# Fitting a nanobody to an acidic face of a MarR family regulator

Glutamate-rich helices pose an awkward chemical problem. Their carboxylates are costly to bury without hydrogen-bond partners, while the nonpolar patches between them need a close fit. The site studied here, on a MarR family DNA-binding transcriptional regulator from Bacillales, combined such a surface with a neighboring asparagine and tyrosine.

Target sequence: MHDTRDEAIGLFTSNTVKNIIRYLSVNIKNYDITPEQWTVLKRLSENDGINQKELANKAEKDQPTVTRILDILERKELVIKKKNEEDRRSFILFITDKGTALKEELTPVIEALWEENILAGISEEELEVYRKVLVKMNENLEKC

Starting nanobody: EVQLVESGGGLVQAGGSLRLSCVASGITLGNGPHAWYRQPPGNERDWVATIAADFVGYADSVKGRFTVSRDNAKNTLYLQMNSLEPEDTATYYCWDPKNKIWGQGTLVTVSS

Computed backbone of the complex, before any changes:
């Protein structure tokens, strides 16, 4: 299939995201956590004591995805689910001491991977333009 | 053969300081992630500090008192421990997550 210029931009963006996720996955594999699991854990650490709907929103993921990830994190003893006395269909979610320790340990590793590798050689000016382009694209796509 | 060898432990009075060293051989520390852990007597190993490139992180219990650093010319990881408390008594280990290698540990005992 022959792509137009604009379709090529979409393919480059999609491939770049896949490459970033693959790169992060490989480099944090020995911490026994995936990039998606990291995102959920980090958002919970910033917003302890929220329900799964709120966490899904903050992690910018759909609820089924967040529910699957939470089950994995619970099995790893990184989070706990407590019964919601006011809504028995939901859980109140908390990070554990083990989860906090992992989040704190991995934060500088993730920062280094971004600053020293993924974003190496890209100026702050270039990143700001890129951010503005992404914001504009998302605004164009929002309809309500 | 890949090895991590810690040194610098010993007996110190509360309020004192120690500097731990972890010399790597068979690998180059480089900018890769490395960490210090500690195991208090009769307890599990706890994370203490991590360094990756110029980014560092610390457990809450040691923030402001401990400093992790690396000297790539000497292929050595350091942990500067200040304002030591009896609760800091533990065997301290350096950890290479890439190769899944622990050092042998160095004992730090903090007396009151």

All structures and binding effects on this page were computed, and none was measured. Residues are numbered sequentially along each chain, without an antibody numbering scheme.

In the starting model, the nanobody's framework Y37 hydrogen-bonded to target E105, and W47 lay against E104 and E105. CDR1 and CDR2 covered the target from P108 to E116, while CDR3 met N30 and Y31. Each variant was built on the best design so far, the incumbent, and compared with it.

## P97R

The predicted effect of P97R, in CDR3, was negative. The proline had rested against target Y31 and formed a backbone hydrogen bond to N30, but the arginine variant could not be placed reliably. Proline's rigid ring may have held the loop in shape for both contacts.

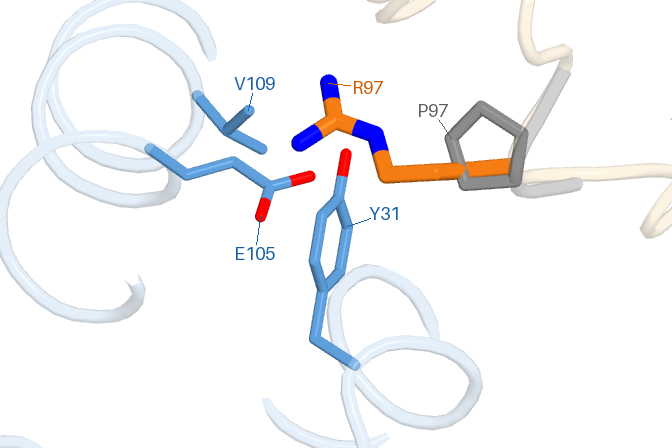
P97R laid onto the earlier design's pose near target Y31, E105 and V109, with the old side chain gray, the new one orange and target residues blue. In every panel, a dashed line is a polar contact in that particular model; a bond that most other predictions lack is treated as absent in the text.

## F55V and G57V

Together, the CDR2 swaps F55V and G57V were expected to reduce affinity. F55 had spread across target P108, E111, A112 and E115, while G57 grazed P108. No dependable binding arrangement emerged. Valine offers less surface than phenylalanine and needs more room than glycine, so either swap could have been responsible.

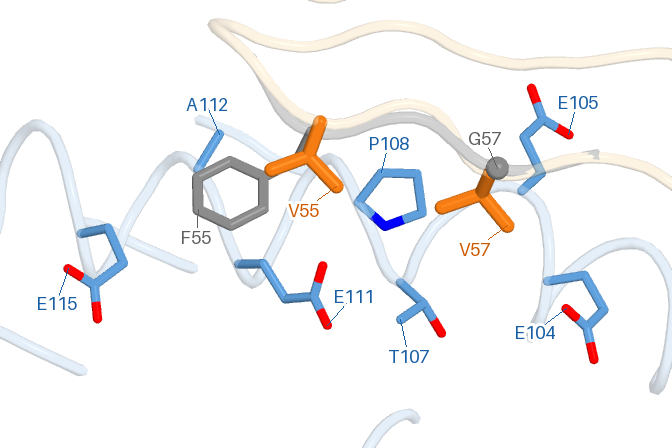
F55V and G57V laid onto the earlier design's pose, with target E104, P108, E111, A112 and E115.

## G57R

G57R alone was predicted to bind more weakly. The CDR2 glycine had only brushed target P108, and with arginine the complex became uncertain. A positive charge might seem suited to this acidic helix, but the position may have lacked room for a long side chain.

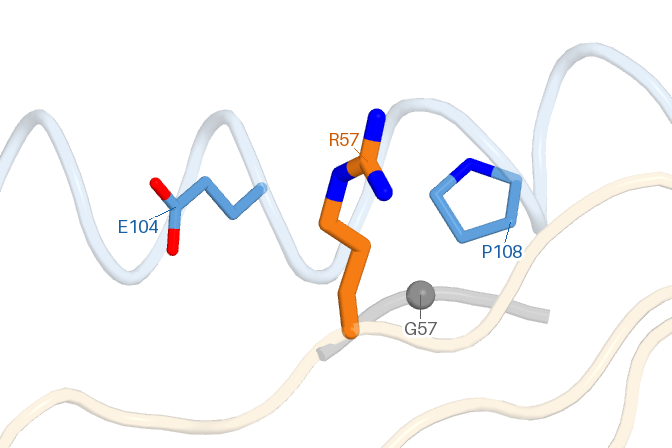
G57R beside target E104 and P108.

## F55Y and K98N

Combining F55Y in CDR2 with K98N in CDR3 was predicted to be damaging. Tyrosine added a hydroxyl to the ring that had covered target P108 and A112, and asparagine replaced a lysine whose backbone bonded to target N30. The model gave no trustworthy placement, and the two effects could not be separated.

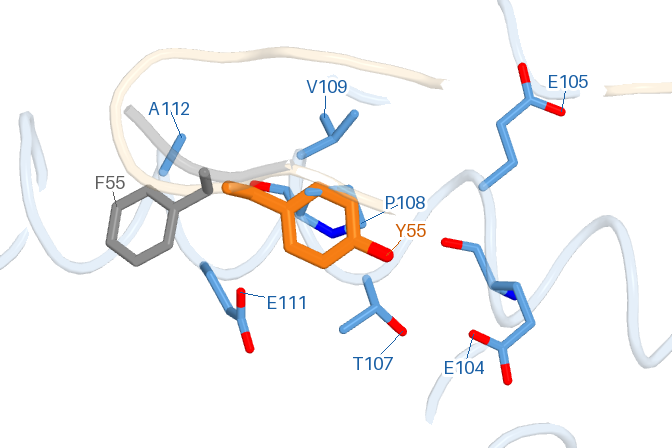
F55Y laid onto the earlier design's pose, near target P108, V109, E111 and A112.

## A53N and P97M

A53N in CDR2, paired with P97M in CDR3, was expected to hurt. A53 had sat against target E116 and P97 against Y31, whereas the variant's contacts were unresolved. Methionine kept position 97 nonpolar but, like arginine, gave up the ring. The larger residue at 53 may also have contributed.

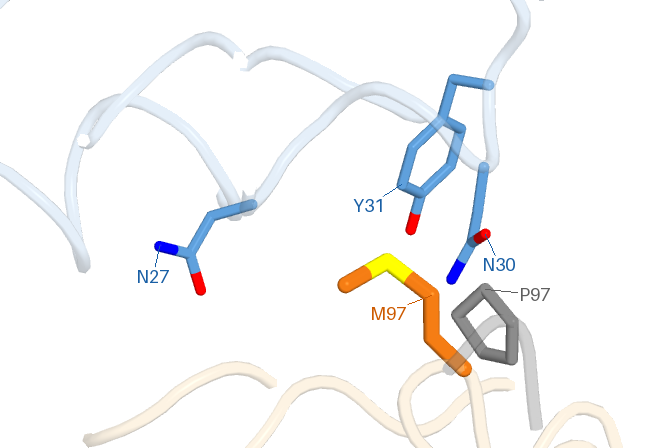
P97M with target N27, N30 and Y31.

## F55S

The CDR2 swap F55S had a negative predicted effect. Serine removed the ring that had lain across target P108, E111, A112 and E115, and no convincing complex remained. This isolated swap suggested that the broad nonpolar face of F55 helped anchor the loop.

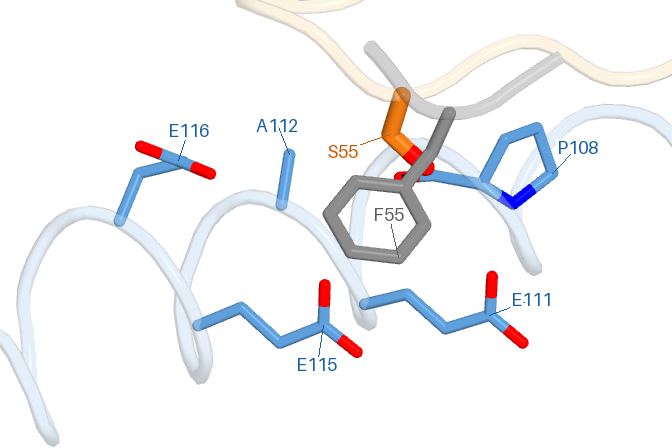
F55S facing target P108, E111, A112, E115 and E116.

## A35R and K100S

With A35R in CDR1 and K100S in CDR3, the nanobody was predicted to bind more weakly. A35 had made no consistent target contact, while K100 had leaned on target N30. The variant's position was unclear. Arginine may have crowded a spot sized for alanine, although the serine could also have mattered.

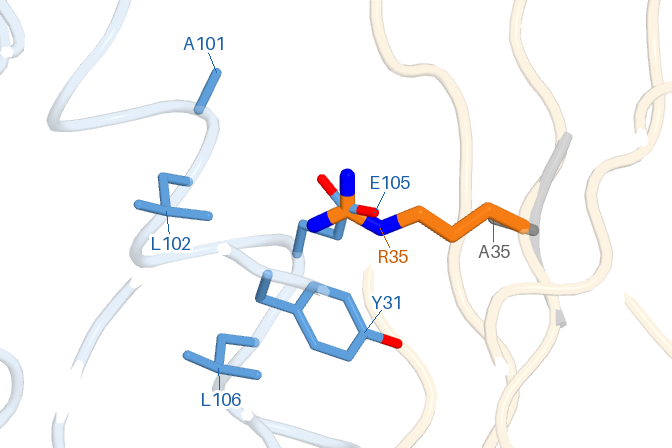
A35R laid onto the earlier design's pose, near target Y31, A101, L102, E105 and L106.

## K98Q

K98Q, in CDR3, was expected to reduce affinity. The lysine had bonded to target N30 through its backbone, which glutamine could in principle also do, yet the variant found no reliable placement. The contacts did not explain the loss.

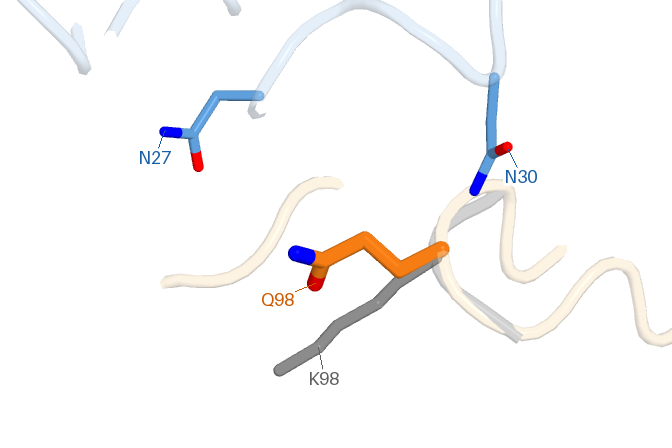
K98Q laid onto the earlier design's pose, beside target N27 and N30.

## A35K and A53I

The predicted effect of A35K in CDR1 with A53I in CDR2 was negative. Of the two alanines, only A53 had steadily touched the target, at E116. Both replacements added bulk, and the binding geometry became uncertain. Crowding at either position was plausible.

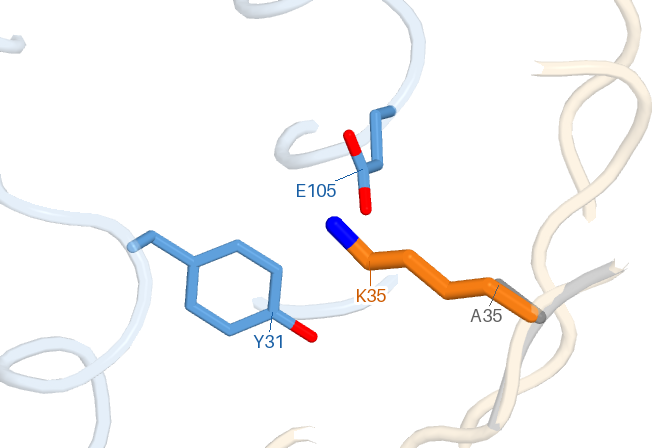
A35K laid onto the earlier design's pose, near target Y31 and E105.

## T50A and A53Y

Two CDR2 swaps, T50A and A53Y, were together predicted to be damaging. T50 had nestled against target P108 and A53 against E116, but the variant yielded no credible complex. Trimming the threonine may have left a gap, or the tyrosine may not have fitted. The starting design remained the incumbent.

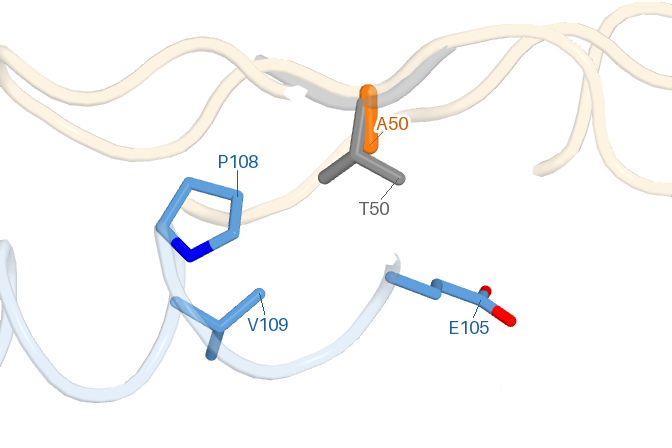
T50A laid onto the earlier design's pose, with target E105, P108 and V109.

## K100D

K100D, in CDR3, was expected to enhance affinity greatly, and this variant became the incumbent. Aspartate stayed against target N30, as lysine had, and nanobody W95 gained a contact with that same asparagine. The shorter side chain may have let the loop settle closer. No salt bridge appeared at position 100, so the role of the charge reversal was unclear, but an acidic target evidently did not call for positive charge everywhere.

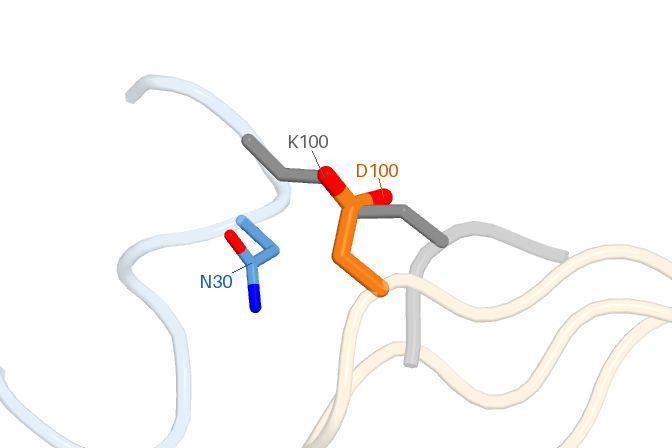
K100D beside target N30.

## T50I and A53N

The CDR2 pair T50I and A53N was predicted to bind far more weakly than the new incumbent. The old residues had met target P108 and E116 respectively, and the new ones could not be located with confidence. Isoleucine keeps threonine's branching but replaces its hydroxyl with a larger nonpolar group. Because position 53 grew too, neither swap could be singled out.

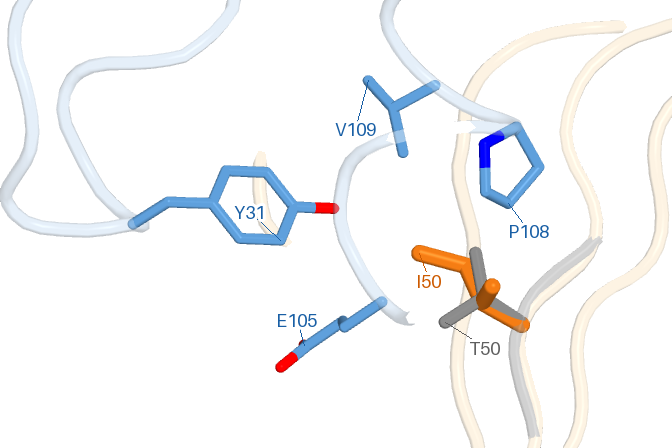
T50I laid onto the earlier design's pose, near target Y31, E105, P108 and V109.

## H34N and D54S

H34N in CDR1 and D54S in CDR2 were jointly predicted to be advantageous, and both were carried forward. Neither position touched the target consistently before or after, so direct contacts did not account for the gain. Removing a negative charge from a loop facing glutamates may have eased repulsion, but the asparagine could equally have acted through loop shape.

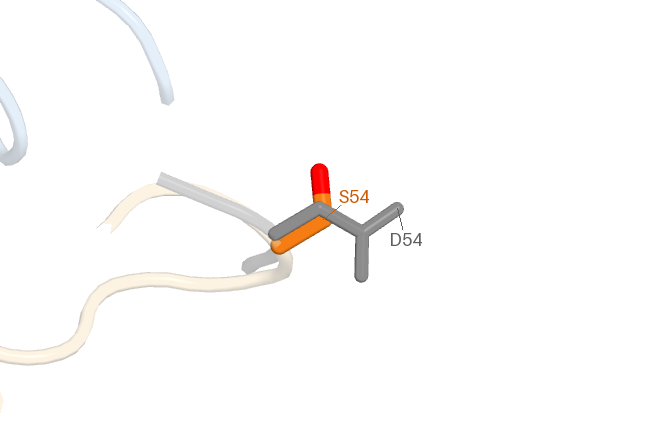
D54S, with no target residue close enough to be drawn.

## A53G

A53G, in CDR2, was expected to help, and it joined the incumbent. Alanine had pressed against target E116, whereas glycine only skimmed A112 and E116. Its neighbors gained instead: nanobody S54 formed backbone and side-chain hydrogen bonds to E116, and F55 extended its contact to that glutamate. Losing the methyl group probably gave the loop the room or flexibility to offer the carboxylate polar partners.

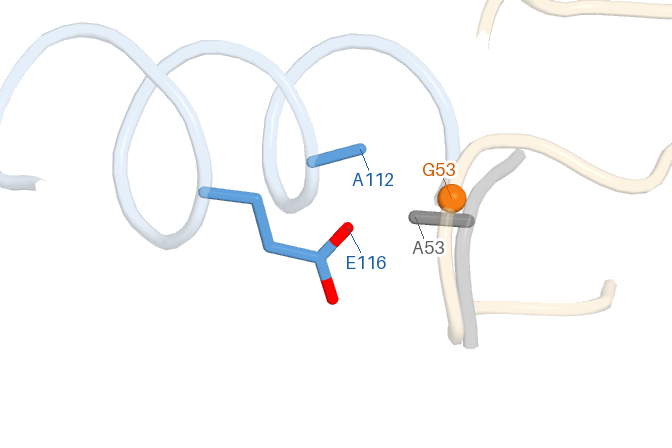
A53G with target A112 and E116.

## G53Y

The predicted effect of G53Y was strongly negative. A large ring replaced the CDR2 glycine that had lightly touched target A112 and E116, and the complex was no longer well defined. Every variant with a residue larger than alanine here had fared worse, suggesting that space was tight or the turn needed flexibility.

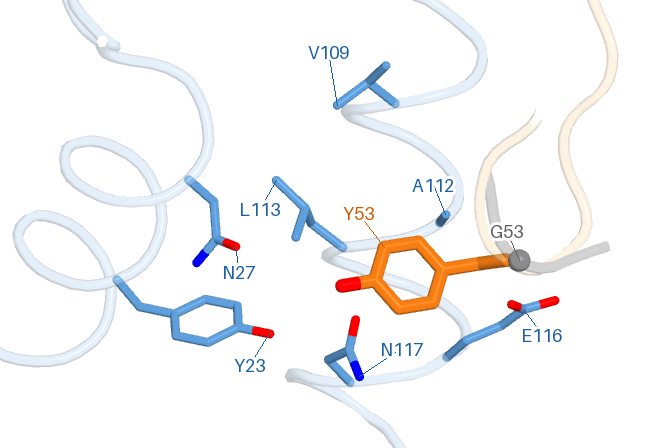
G53Y laid onto the earlier design's pose, among target Y23, V109, A112, L113 and E116.

## G57L

G57L was expected to reduce affinity sharply. Leucine might have built on the CDR2 glycine's faint contact with target P108, but no stable placement was found. Arginine here had also hurt, as had the pair containing valine, which pointed to a need for glycine's small size or backbone freedom.

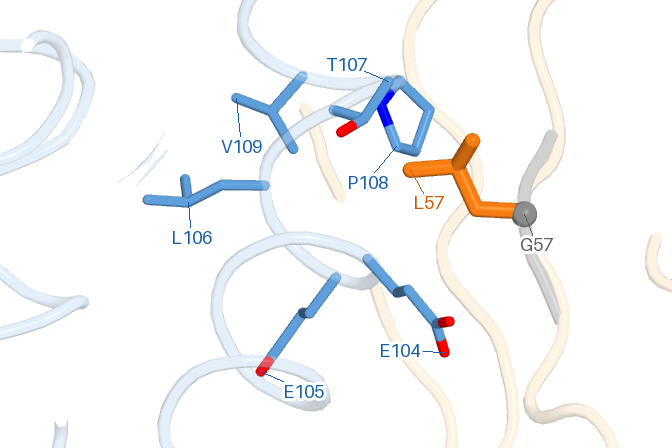
G57L laid onto the earlier design's pose, near target E104, E105, P108 and V109.

## P33A

P33A, in CDR1, was predicted to be tolerated, with essentially no change, so the incumbent kept its proline. Both residues lay against target V109. A small nonpolar side chain apparently sufficed, with no need for the ring.

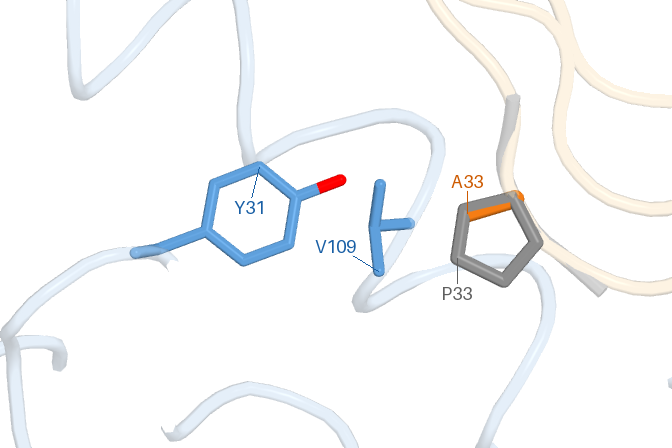
P33A beside target Y31 and V109.

## D100Y

D100Y, in CDR3, was predicted to bind more weakly and was not kept. Tyrosine still touched target N30, but nanobody W95 lost its contact there. Lysine, tyrosine and aspartate had all reached N30, yet only aspartate was accompanied by the W95 contact. The larger residues may have held the tryptophan away.

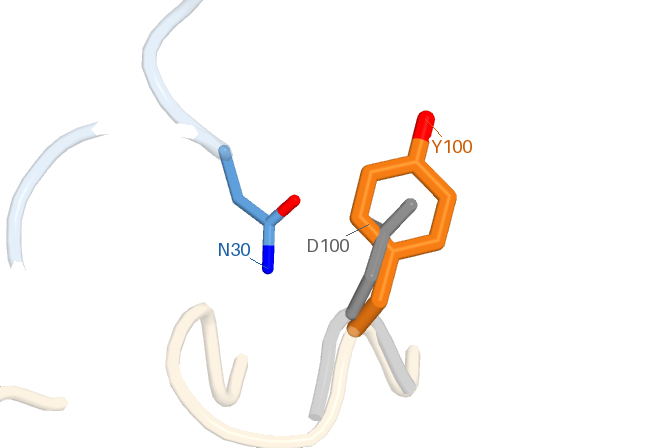
D100Y beside target N30.

## The final design

The best design overall carried H34N, A53G, D54S and K100D. It was predicted to bind far more tightly than the start, with a confidently modelled interface.

Final nanobody: EVQLVESGGGLVQAGGSLRLSCVASGITLGNGPNAWYRQPPGNERDWVATIAGSFVGYADSVKGRFTVSRDNAKNTLYLQMNSLEPEDTATYYCWDPKNDIWGQGTLVTVSS

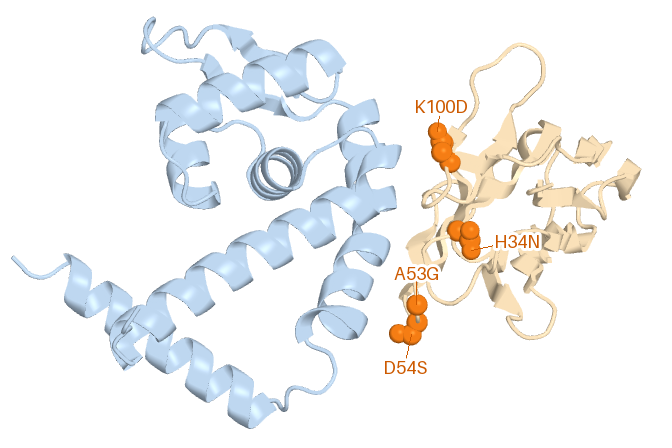
The whole final complex, with the target pale blue, the nanobody pale orange and the side chains that differ from the start as orange spheres.

## What this target wants from a binder

Along the acidic helix, the predictions favored nonpolar cover combined with neutral hydrogen-bond donors. Nanobody F55 supplied a broad ring across target P108, E111, A112, E115 and E116, and S54 bonded to E116, given a glycine at 53. T50 met target P108, while A52 and P33 met V109, with alanine also acceptable at 33. Framework Y37 and W47 engaged target E105 and E104 but were never varied. Neither was nanobody D60, whose negative charge remained close to E104.

At target N30 and Y31, the predictions favored keeping nanobody P97 and K98, with a short aspartate at 100 and W95 lying against both target residues.

The predictions argued against bulk at nanobody positions 53 and 57, loss of the F55 ring, and lysine or tyrosine at 100. Long basic residues at 35 and changes at 50 also looked unfavorable, though they were tested only in pairs. No variant that added a positive charge improved predicted binding, so local fit appeared to matter more than matching the site's overall charge.